Designing a helical minibinder against CB1 cannabinoid receptor-interacting protein 1

This site on a gastropod CB1 cannabinoid receptor-interacting protein 1 posed a problem of mixed chemistry. Lysines and arginines lay close to a tryptophan and to loops containing glycine, so one small binder had to accommodate positive charge, an aromatic ring and polar backbone. All structures and changes in binding described here came from computation, not measurement.

The target sequence was: MENFKVTFSIKRQDTDEPVVHKVDGQRFARCHTVKLNVNTTYTINITIRPELVLRGLHIQGEKLEFTRIKPDKIEDDGSRFQAAWTSTGCTINKSGDRKDIVVLLEFDNLITMTTSIQVKFYEDKESNHAKWGNPLHTIEYDCGVKEGQTFVDIIKEKYF

The 64-residue starting binder was: NQQQQQQQLQEEEQDLAMLREIMRYFRRALRRGASADELEDIASDYMVVLEFYMRRRARRLAQQ

Folding the sequences together gives this model.
């Protein structure tokens, strides 16, 4: 079983501020809800440790162009990738509801990782409402791939 | 240290300002007859920020 760690971060592109999240407990399918605005561009950062080649990045079915960012330290054994994503076509949530956005990562040898992020979408003009919560700096995934397997097992998921 | 404590107090003040903003929004939602689901969402936002503030304050006071 090959083990590696993936981190995912999301910030507003215009302000460079992290989005916020809240713990929803047992009210919904997932414990954490991330707050996003519709029609808003976000900067996506992905790190992978130890280093792997990223072949594809999709959010809500949209394939994104991404660039590899050089590590700050020579002994850093990870890789970092950055992309821009715009929440085009996303609609605001009905009161009391949550939606998922699907993130797909493609690696070498047809290995794929799929994860869902539970989200509440807010109107662009209601930016204060989307800020009511705790800053979300990163989502960390402990990942594994068994021999012969083409999909990634997510062993553990933590919000920071 | 005094600089660290001043930064923590500023963060707590921002939390308190956010709590006041959420409560104003909640009161407006009540006046316009918002649904129970909408009111619950706003109240849960208030509780999340309140818990975060309480943890931050407790951590600061433990350092004194």
């Amino acid at each position: 079983m090959e083990n590696f760690k993936v981190t995912f971060s999301i910030k507003r592109q215009d302000t460079d501020e992290p989005v916020v999240h809240k713990v929803d407990g047992q009210r919904f399918a997932r414990c954490h809800t991330v707050k996003l605005n519709v029609n808003t561009t976000y900067t996506i950062n992905i790190t992978i440790r130890p280093e792997l080649v990223l072949r594809g990045l999709h959010i809500q079915g949209e394939k994104l162009e991404f660039t590899r960012i050089k590590p700050d330290k020579i002994e850093d054994d990870g890789s970092r990738f950055q992309a821009a994503w715009t929440s085009t076509g996303c609609t605001i949530n009905k009161s009391g509801d949550r939606k998922d956005i699907v993130v797909l990562l493609e690696f070498d040898n047809l290995i794929t990782m799929t994860t869902s992020i539970q989200v509440k979408f807010y109107e662009d003009k209601e930016s204060n409402h989307a800020k009511w919560g705790n800053p979300l700096h990163t989502i960390e995934y402990d990942c594994g791939v068994k021999e012969g397997q083409t999909f990634v097992d997510i062993i553990k998921e933590k919000y920071f | 240290n005094q600089q660290q404590q001043q930064q923590q107090l500023q963060e707590e003040e921002q939390d308190l300002a956010m709590l006041r903003e959420i409560m104003r929004y909640f009161r407006r939602a009540l006046r316009r007859g918002a649904s129970a689901d909408e009111l619950e969402d706003i109240a849960s936002d208030y509780m999340v920020v309140l818990e975060f503030y309480m943890r931050r304050r407790a951590r600061r006071l433990a350092q004194q």

In the starting model, the binder's first helix placed M18, E21, I22 and Y25 around the target's W132. Its second helix presented E40, D41 and D45 to the target's basic residues, with V48 and F52 making nonpolar contacts farther along. Each variant was built on the best design so far, called the current lead, and compared with it.

The predicted effect of E21Y/D41Q on binding was strongly unfavorable. In the first helix, E21 had hydrogen-bonded to the target's N128 and W132. In the second, D41 had formed salt bridges with the target's R27, R98 and K120. The variant could not be placed confidently, so its contacts were unknown. Removing negative charge from both helices was a plausible cause.

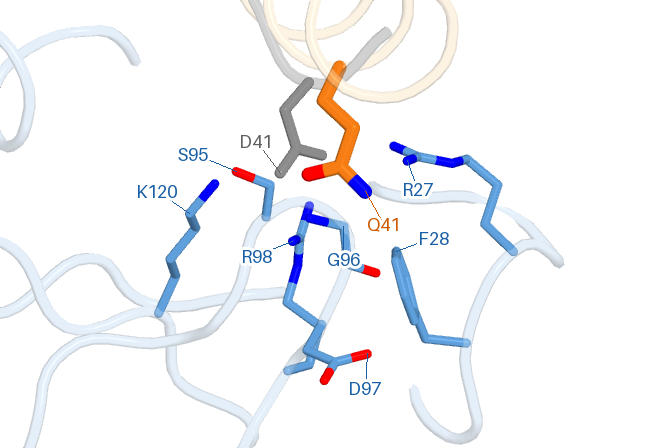
D41Q is overlaid on the earlier pose near target R27, R98 and K120, with the old side chain gray, the new one orange and target residues blue. Dashes in these pictures mark polar contacts in a single prediction; the text follows the consensus of the predictions, so the two can differ.

The E40L/V49L variant was predicted to engage the target less strongly than the current lead did. On the second helix, E40 had paired with the target's R27, while V49 had only grazed the target's W132 and G133. No reliable pose emerged. Leucine could not preserve the salt bridge at position 40 and added bulk at 49, and either change might have mattered.

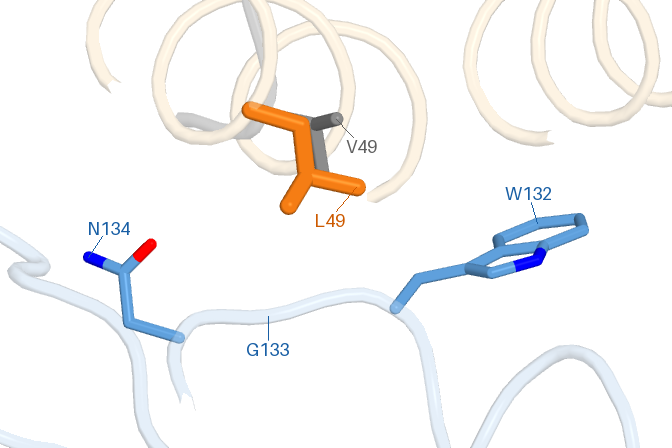
V49L is shown beside target W132, G133 and N134.

E21K/V49A: a much worse binder, by prediction. Lysine reversed the charge of the residue that had bonded to the target's N128 and W132, and alanine shortened a side chain at the fringe of the interface. The binding geometry was uncertain. Lysine's side chain cannot accept hydrogen bonds as glutamate's does, which offered one possible explanation.

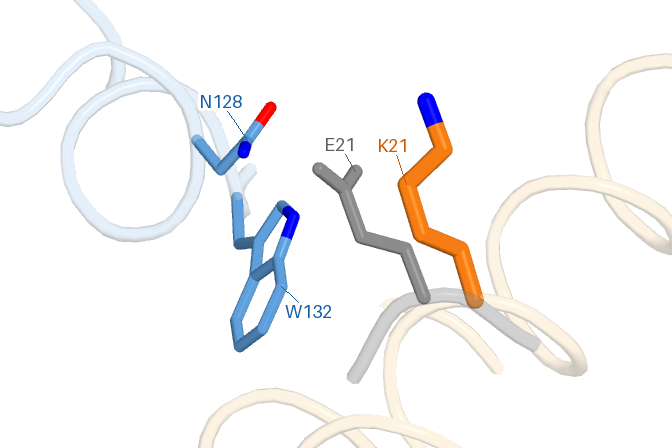
E21K is shown with target N128 and W132.

For D45Y, the computed effect on binding was highly unfavorable. The binder's D45 had rested against the target's W132 while forming salt bridges with its K22 and K35. The tyrosine variant had no dependable pose. As this was a single mutation, it suggested that a large neutral ring was a poor substitute for a compact acid beside those lysines.

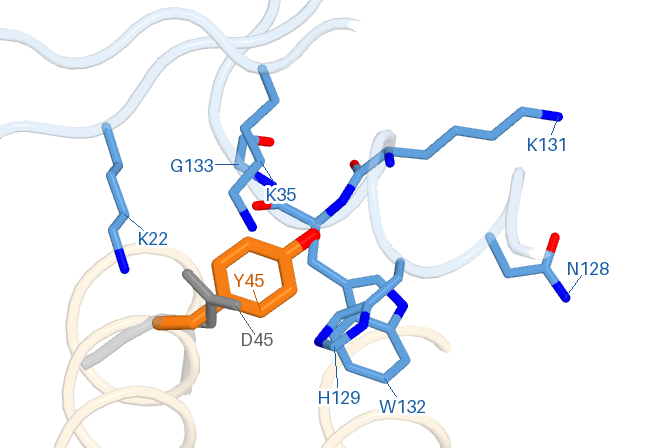
D45Y is overlaid on the earlier pose among target K22, K35 and W132.

The D41Q variant was expected to bind less strongly than the current lead. Besides its salt bridges, the binder's D41 had hydrogen-bonded to the backbone of the target's G96. Glutamine remained polar but was longer and uncharged, and its placement was unresolved. Polarity alone apparently did not satisfy this basic cluster. The loss was smaller than with E21Y/D41Q, suggesting that E21Y had carried a cost of its own.

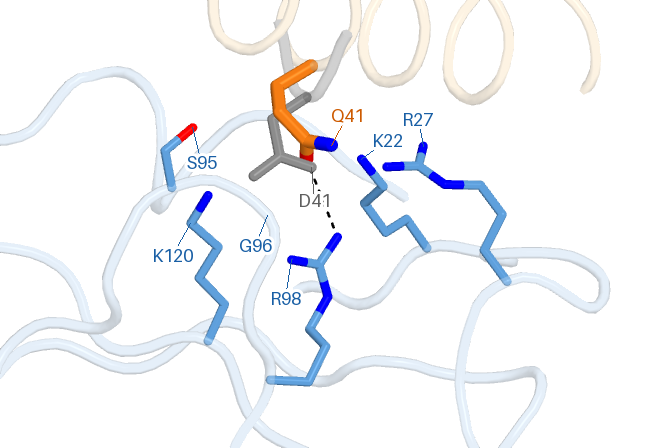
D41Q is shown near target R27, G96, R98 and K120.

E21S/Y25W gave a worse binder in the prediction. On the first helix, Y25 had lain against the target's H129 and W132, a turn away from E21. Serine shortened the reach of position 21, while tryptophan enlarged the ring at 25. With no trustworthy model of the complex, lost hydrogen bonds could not be distinguished from a poor aromatic fit.

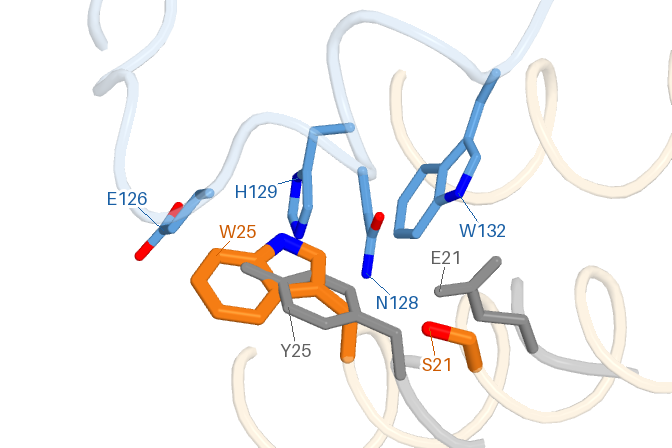
E21S and Y25W are shown with target N128, H129 and W132.

The modelled effect of E21D/D45N was very unfavorable, although both substitutions looked conservative. Aspartate kept the charge at binder position 21 but had less reach toward the target's N128 and W132. Asparagine kept the size at 45 but lacked the charge to pair with the target's K22 and K35. The pose was again uncertain, and length, charge or both might have been responsible.

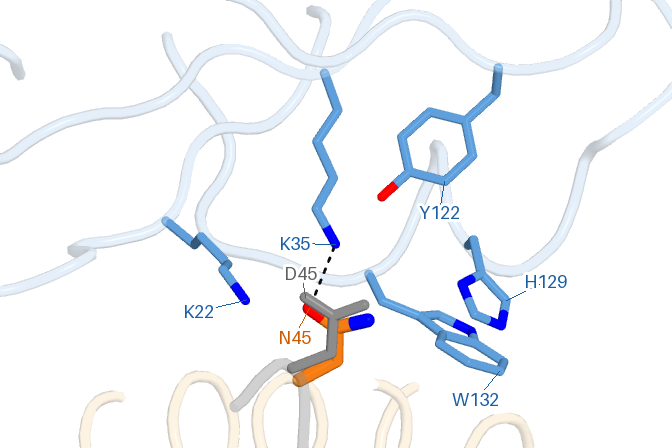
D45N is shown with target K22, K35 and W132.

The D37E/V49K variant was predicted to hold the target more weakly than the current lead did. Early in the second helix, D37 had touched the target's S95, and glutamate lengthened it. Lysine at 49 brought positive charge toward an already basic surface. Repulsion was conceivable, but no well-defined pose was available to support it.

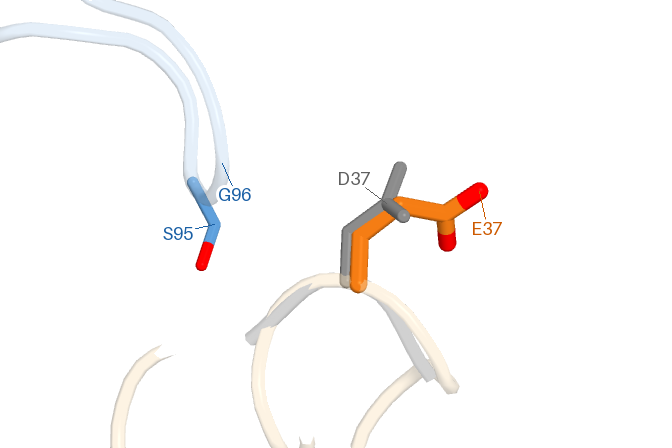
D37E is shown beside target S95 and G96.

D45Y/V48Y: a far worse predicted binder. The binder's V48 had leaned on the target's K22, which was also a salt-bridge partner of D45. Both positions now carried large rings, and the complex could not be modelled with confidence. Because D45Y alone had already caused a large predicted loss, this variant revealed little about position 48.

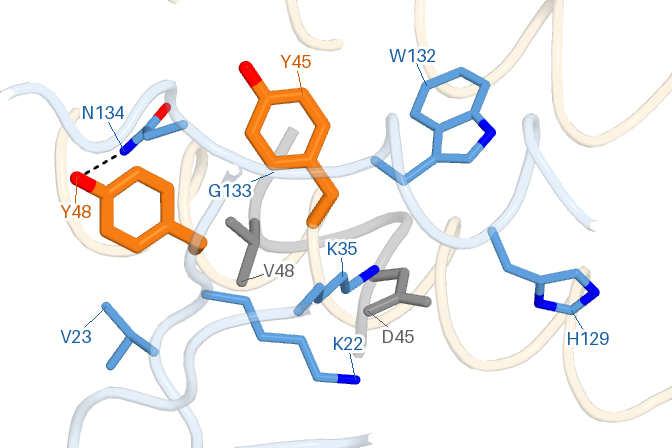
D45Y and V48Y are shown near target K22, V23, K35 and W132.

The predicted effect of V48N on binding was favorable. Valine at this second-helix position had simply rested on the target's K22. Asparagine kept that contact, reached the target's V23 and hydrogen-bonded to its backbone, while the binder's V49 settled against the target's G133. A small amide probably suited the spot because it could satisfy a strand's backbone group, which valine's hydrocarbon side chain could not. This variant became the current lead.

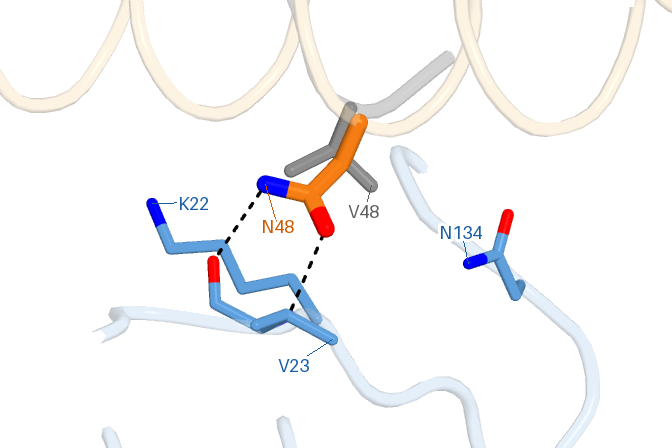
V48N is shown with target K22, V23 and N134.

The R28K/F52L variant was computed to engage the target more strongly than the current lead did. Position 28, in the first helix, made no lasting target contact as arginine or lysine. In the second helix, F52 had covered the target's N134 and P135, whereas leucine touched only N134. The contacts did not explain the gain, and neither mutation was tested alone. Both were carried forward with V48N.

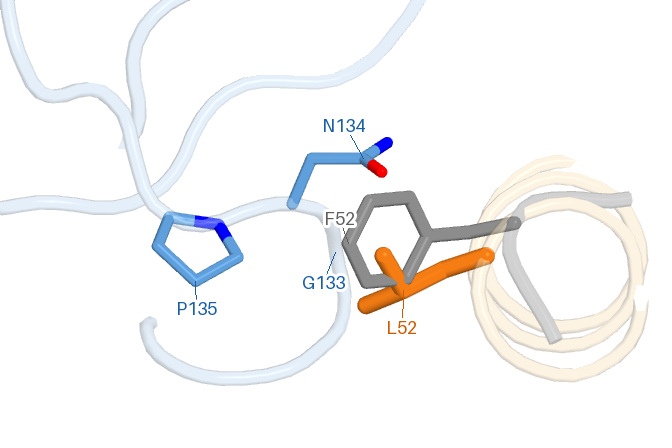
F52L is shown beside target G133, N134 and P135.

I22L: a much worse binder, according to the calculation. Both isoleucine and leucine at this first-helix position lay against the target's W132, so the contacts offered no explanation. These isomers differ in where they branch, and that shape may have mattered against the tryptophan ring or between the binder's helices.

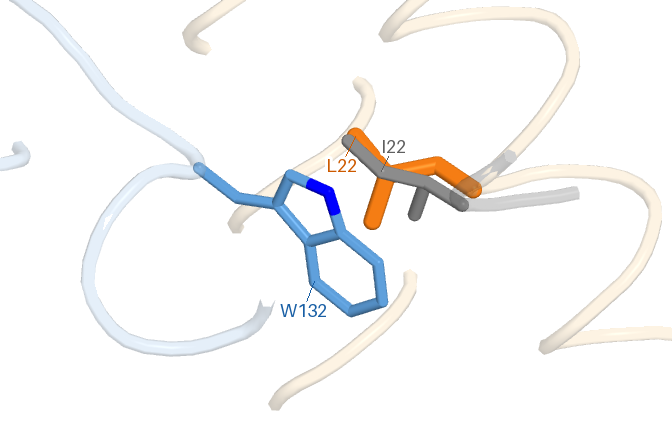
I22L is shown against target W132.

The expected effect of N48F on binding was strongly unfavorable. Phenylalanine spread across the target's K22, V23, G133 and N134, but gave up the hydrogen bond to the V23 backbone. Elsewhere, the binder's S44 and R56 gained hydrogen bonds to the target's R27 and N134, respectively, while D41 lost its backbone hydrogen bond to the target's K22 and V49 left G133. The ring seemed to have shifted the interface, and broader contact did not make up for the small amide.

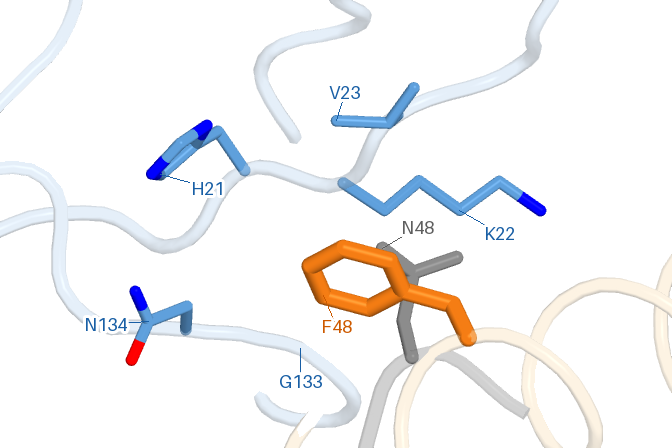
N48F is shown among target K22, V23, G133 and N134.

The E21N/E38I variant bound less strongly than the current lead in the prediction. Asparagine at 21 lost the hydrogen bonds to the target's N128 and W132 and merely brushed the ring. Isoleucine at 38, in the second helix, touched the target's S95 as glutamate had. The binder's D41 gained a salt bridge with the target's K22, but lost its bond to G96 and approached the like-charged D24. Lost reach at 21 fitted the earlier variants, though E38I could have contributed.

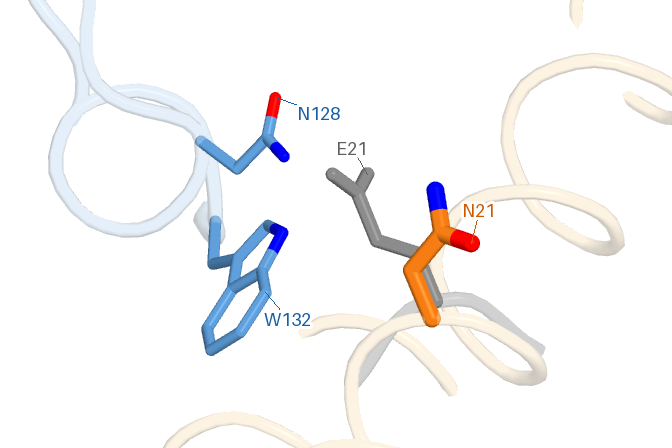
E21N is shown with target N128 and W132.

Q5L/R59A yielded a better predicted binder. Position 5 lay early in the first helix and 59 late in the second, and neither had a steady target contact before or after. The binder's D37 gained a backbone hydrogen bond to the target's R27. Any benefit was presumably indirect, perhaps through helix stability or reduced positive charge, and could not be assigned to either mutation. Both joined the current lead.

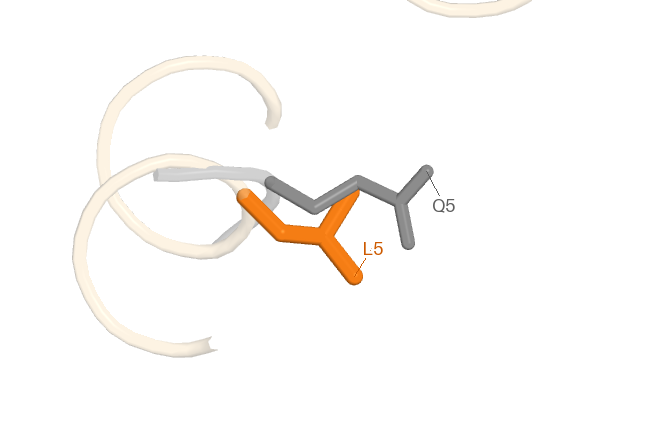
Q5L is shown with no target residue close enough to be drawn.

The computed effect of Q14E/M47E on binding was essentially null. Position 14 in the first helix and 47 in the second stayed clear of sustained target contact with either set of side chains. Extra negative charge apparently offered little when it had no partner on the target. The current lead was retained.

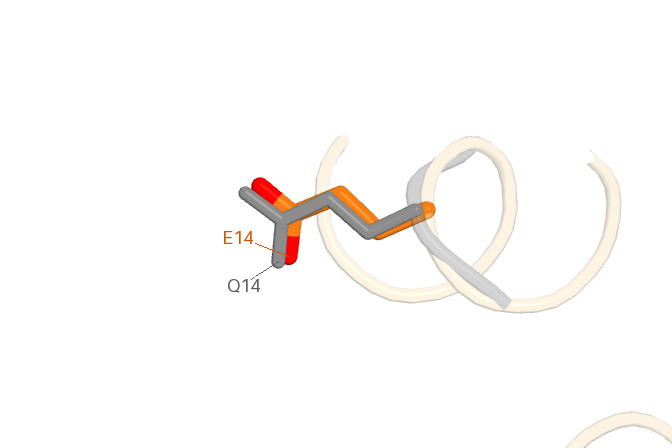
Q14E is shown with no target residue within drawing range.

The E40V/L52F variant was predicted to engage the target far less strongly than the current lead did. Valine at 40 still touched the target's R27 but could not form the salt bridge, while phenylalanine at 52 regained contact with the target's P135. The binder's D37 also lost its hold on the target's R27 and G96, and E38 left S95. Loosening around the lost charge pair was a reasonable inference, although the restored ring might have shared the blame.

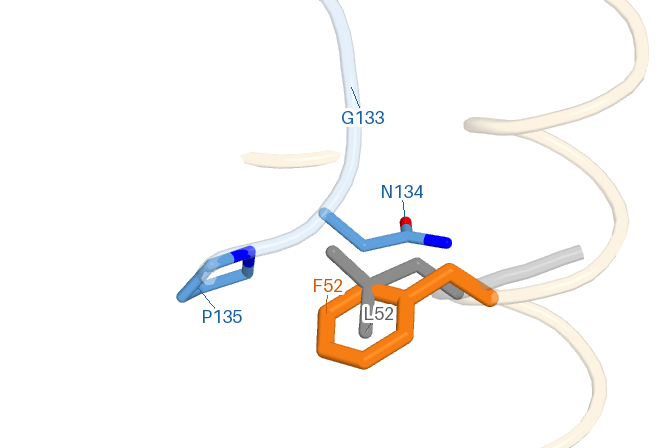
L52F is shown beside target G133, N134 and P135.

E38R: a worse binder, as modelled. Glutamate had rested on the target's S95, which arginine hardly reached. The binder's D37 lost its backbone hydrogen bond to the target's R27, and S44 lost a hydrogen bond to the target's D24. Reversing a charge near the basic cluster may have unsettled this stretch of the second helix.

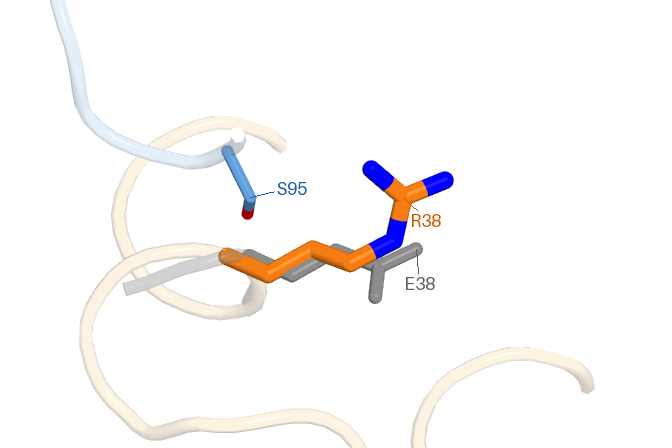
E38R is shown near target S95.

The best design overall carried Q5L/R28K/V48N/F52L/R59A. It was predicted to bind far better than the starting design, with a confidently modelled interface.

Its sequence was: NQQQLQQQLQEEEQDLAMLREIMRYFRKALRRGASADELEDIASDYMNVLELYMRRRAARLAQQ

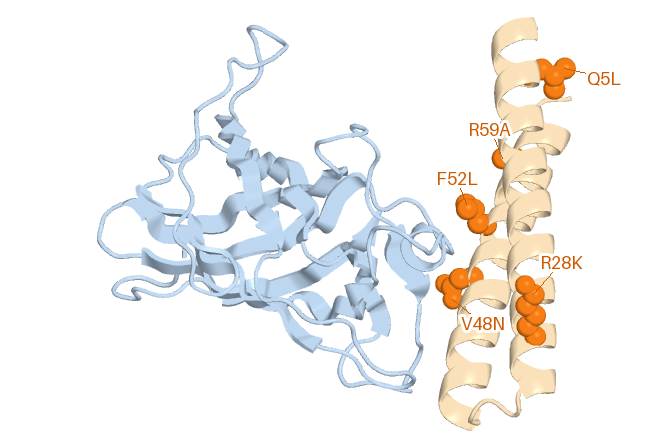
The whole final complex is shown with the target pale blue, the binder pale orange and the side chains that differ from the start as orange spheres.

Taken together, the predictions favored acids placed directly against the target's basic residues: binder D41 at R27, R98 and K120, binder D45 at K22 and K35, and, on less direct evidence, binder E40 at R27. Around the target's W132 they favored isoleucine at binder position 22, alongside M18, which was never varied, and Y25. Glutamate appeared to suit 21, although it was only ever changed together with another residue. Position 48 did best with a small amide able to bond to the target's V23 backbone, while leucine at 52 was supported only in combination. The changes to avoid were neutralizing the interface acids, placing arginine at 38, swapping leucine in at 22 and putting large rings at 45 or 48.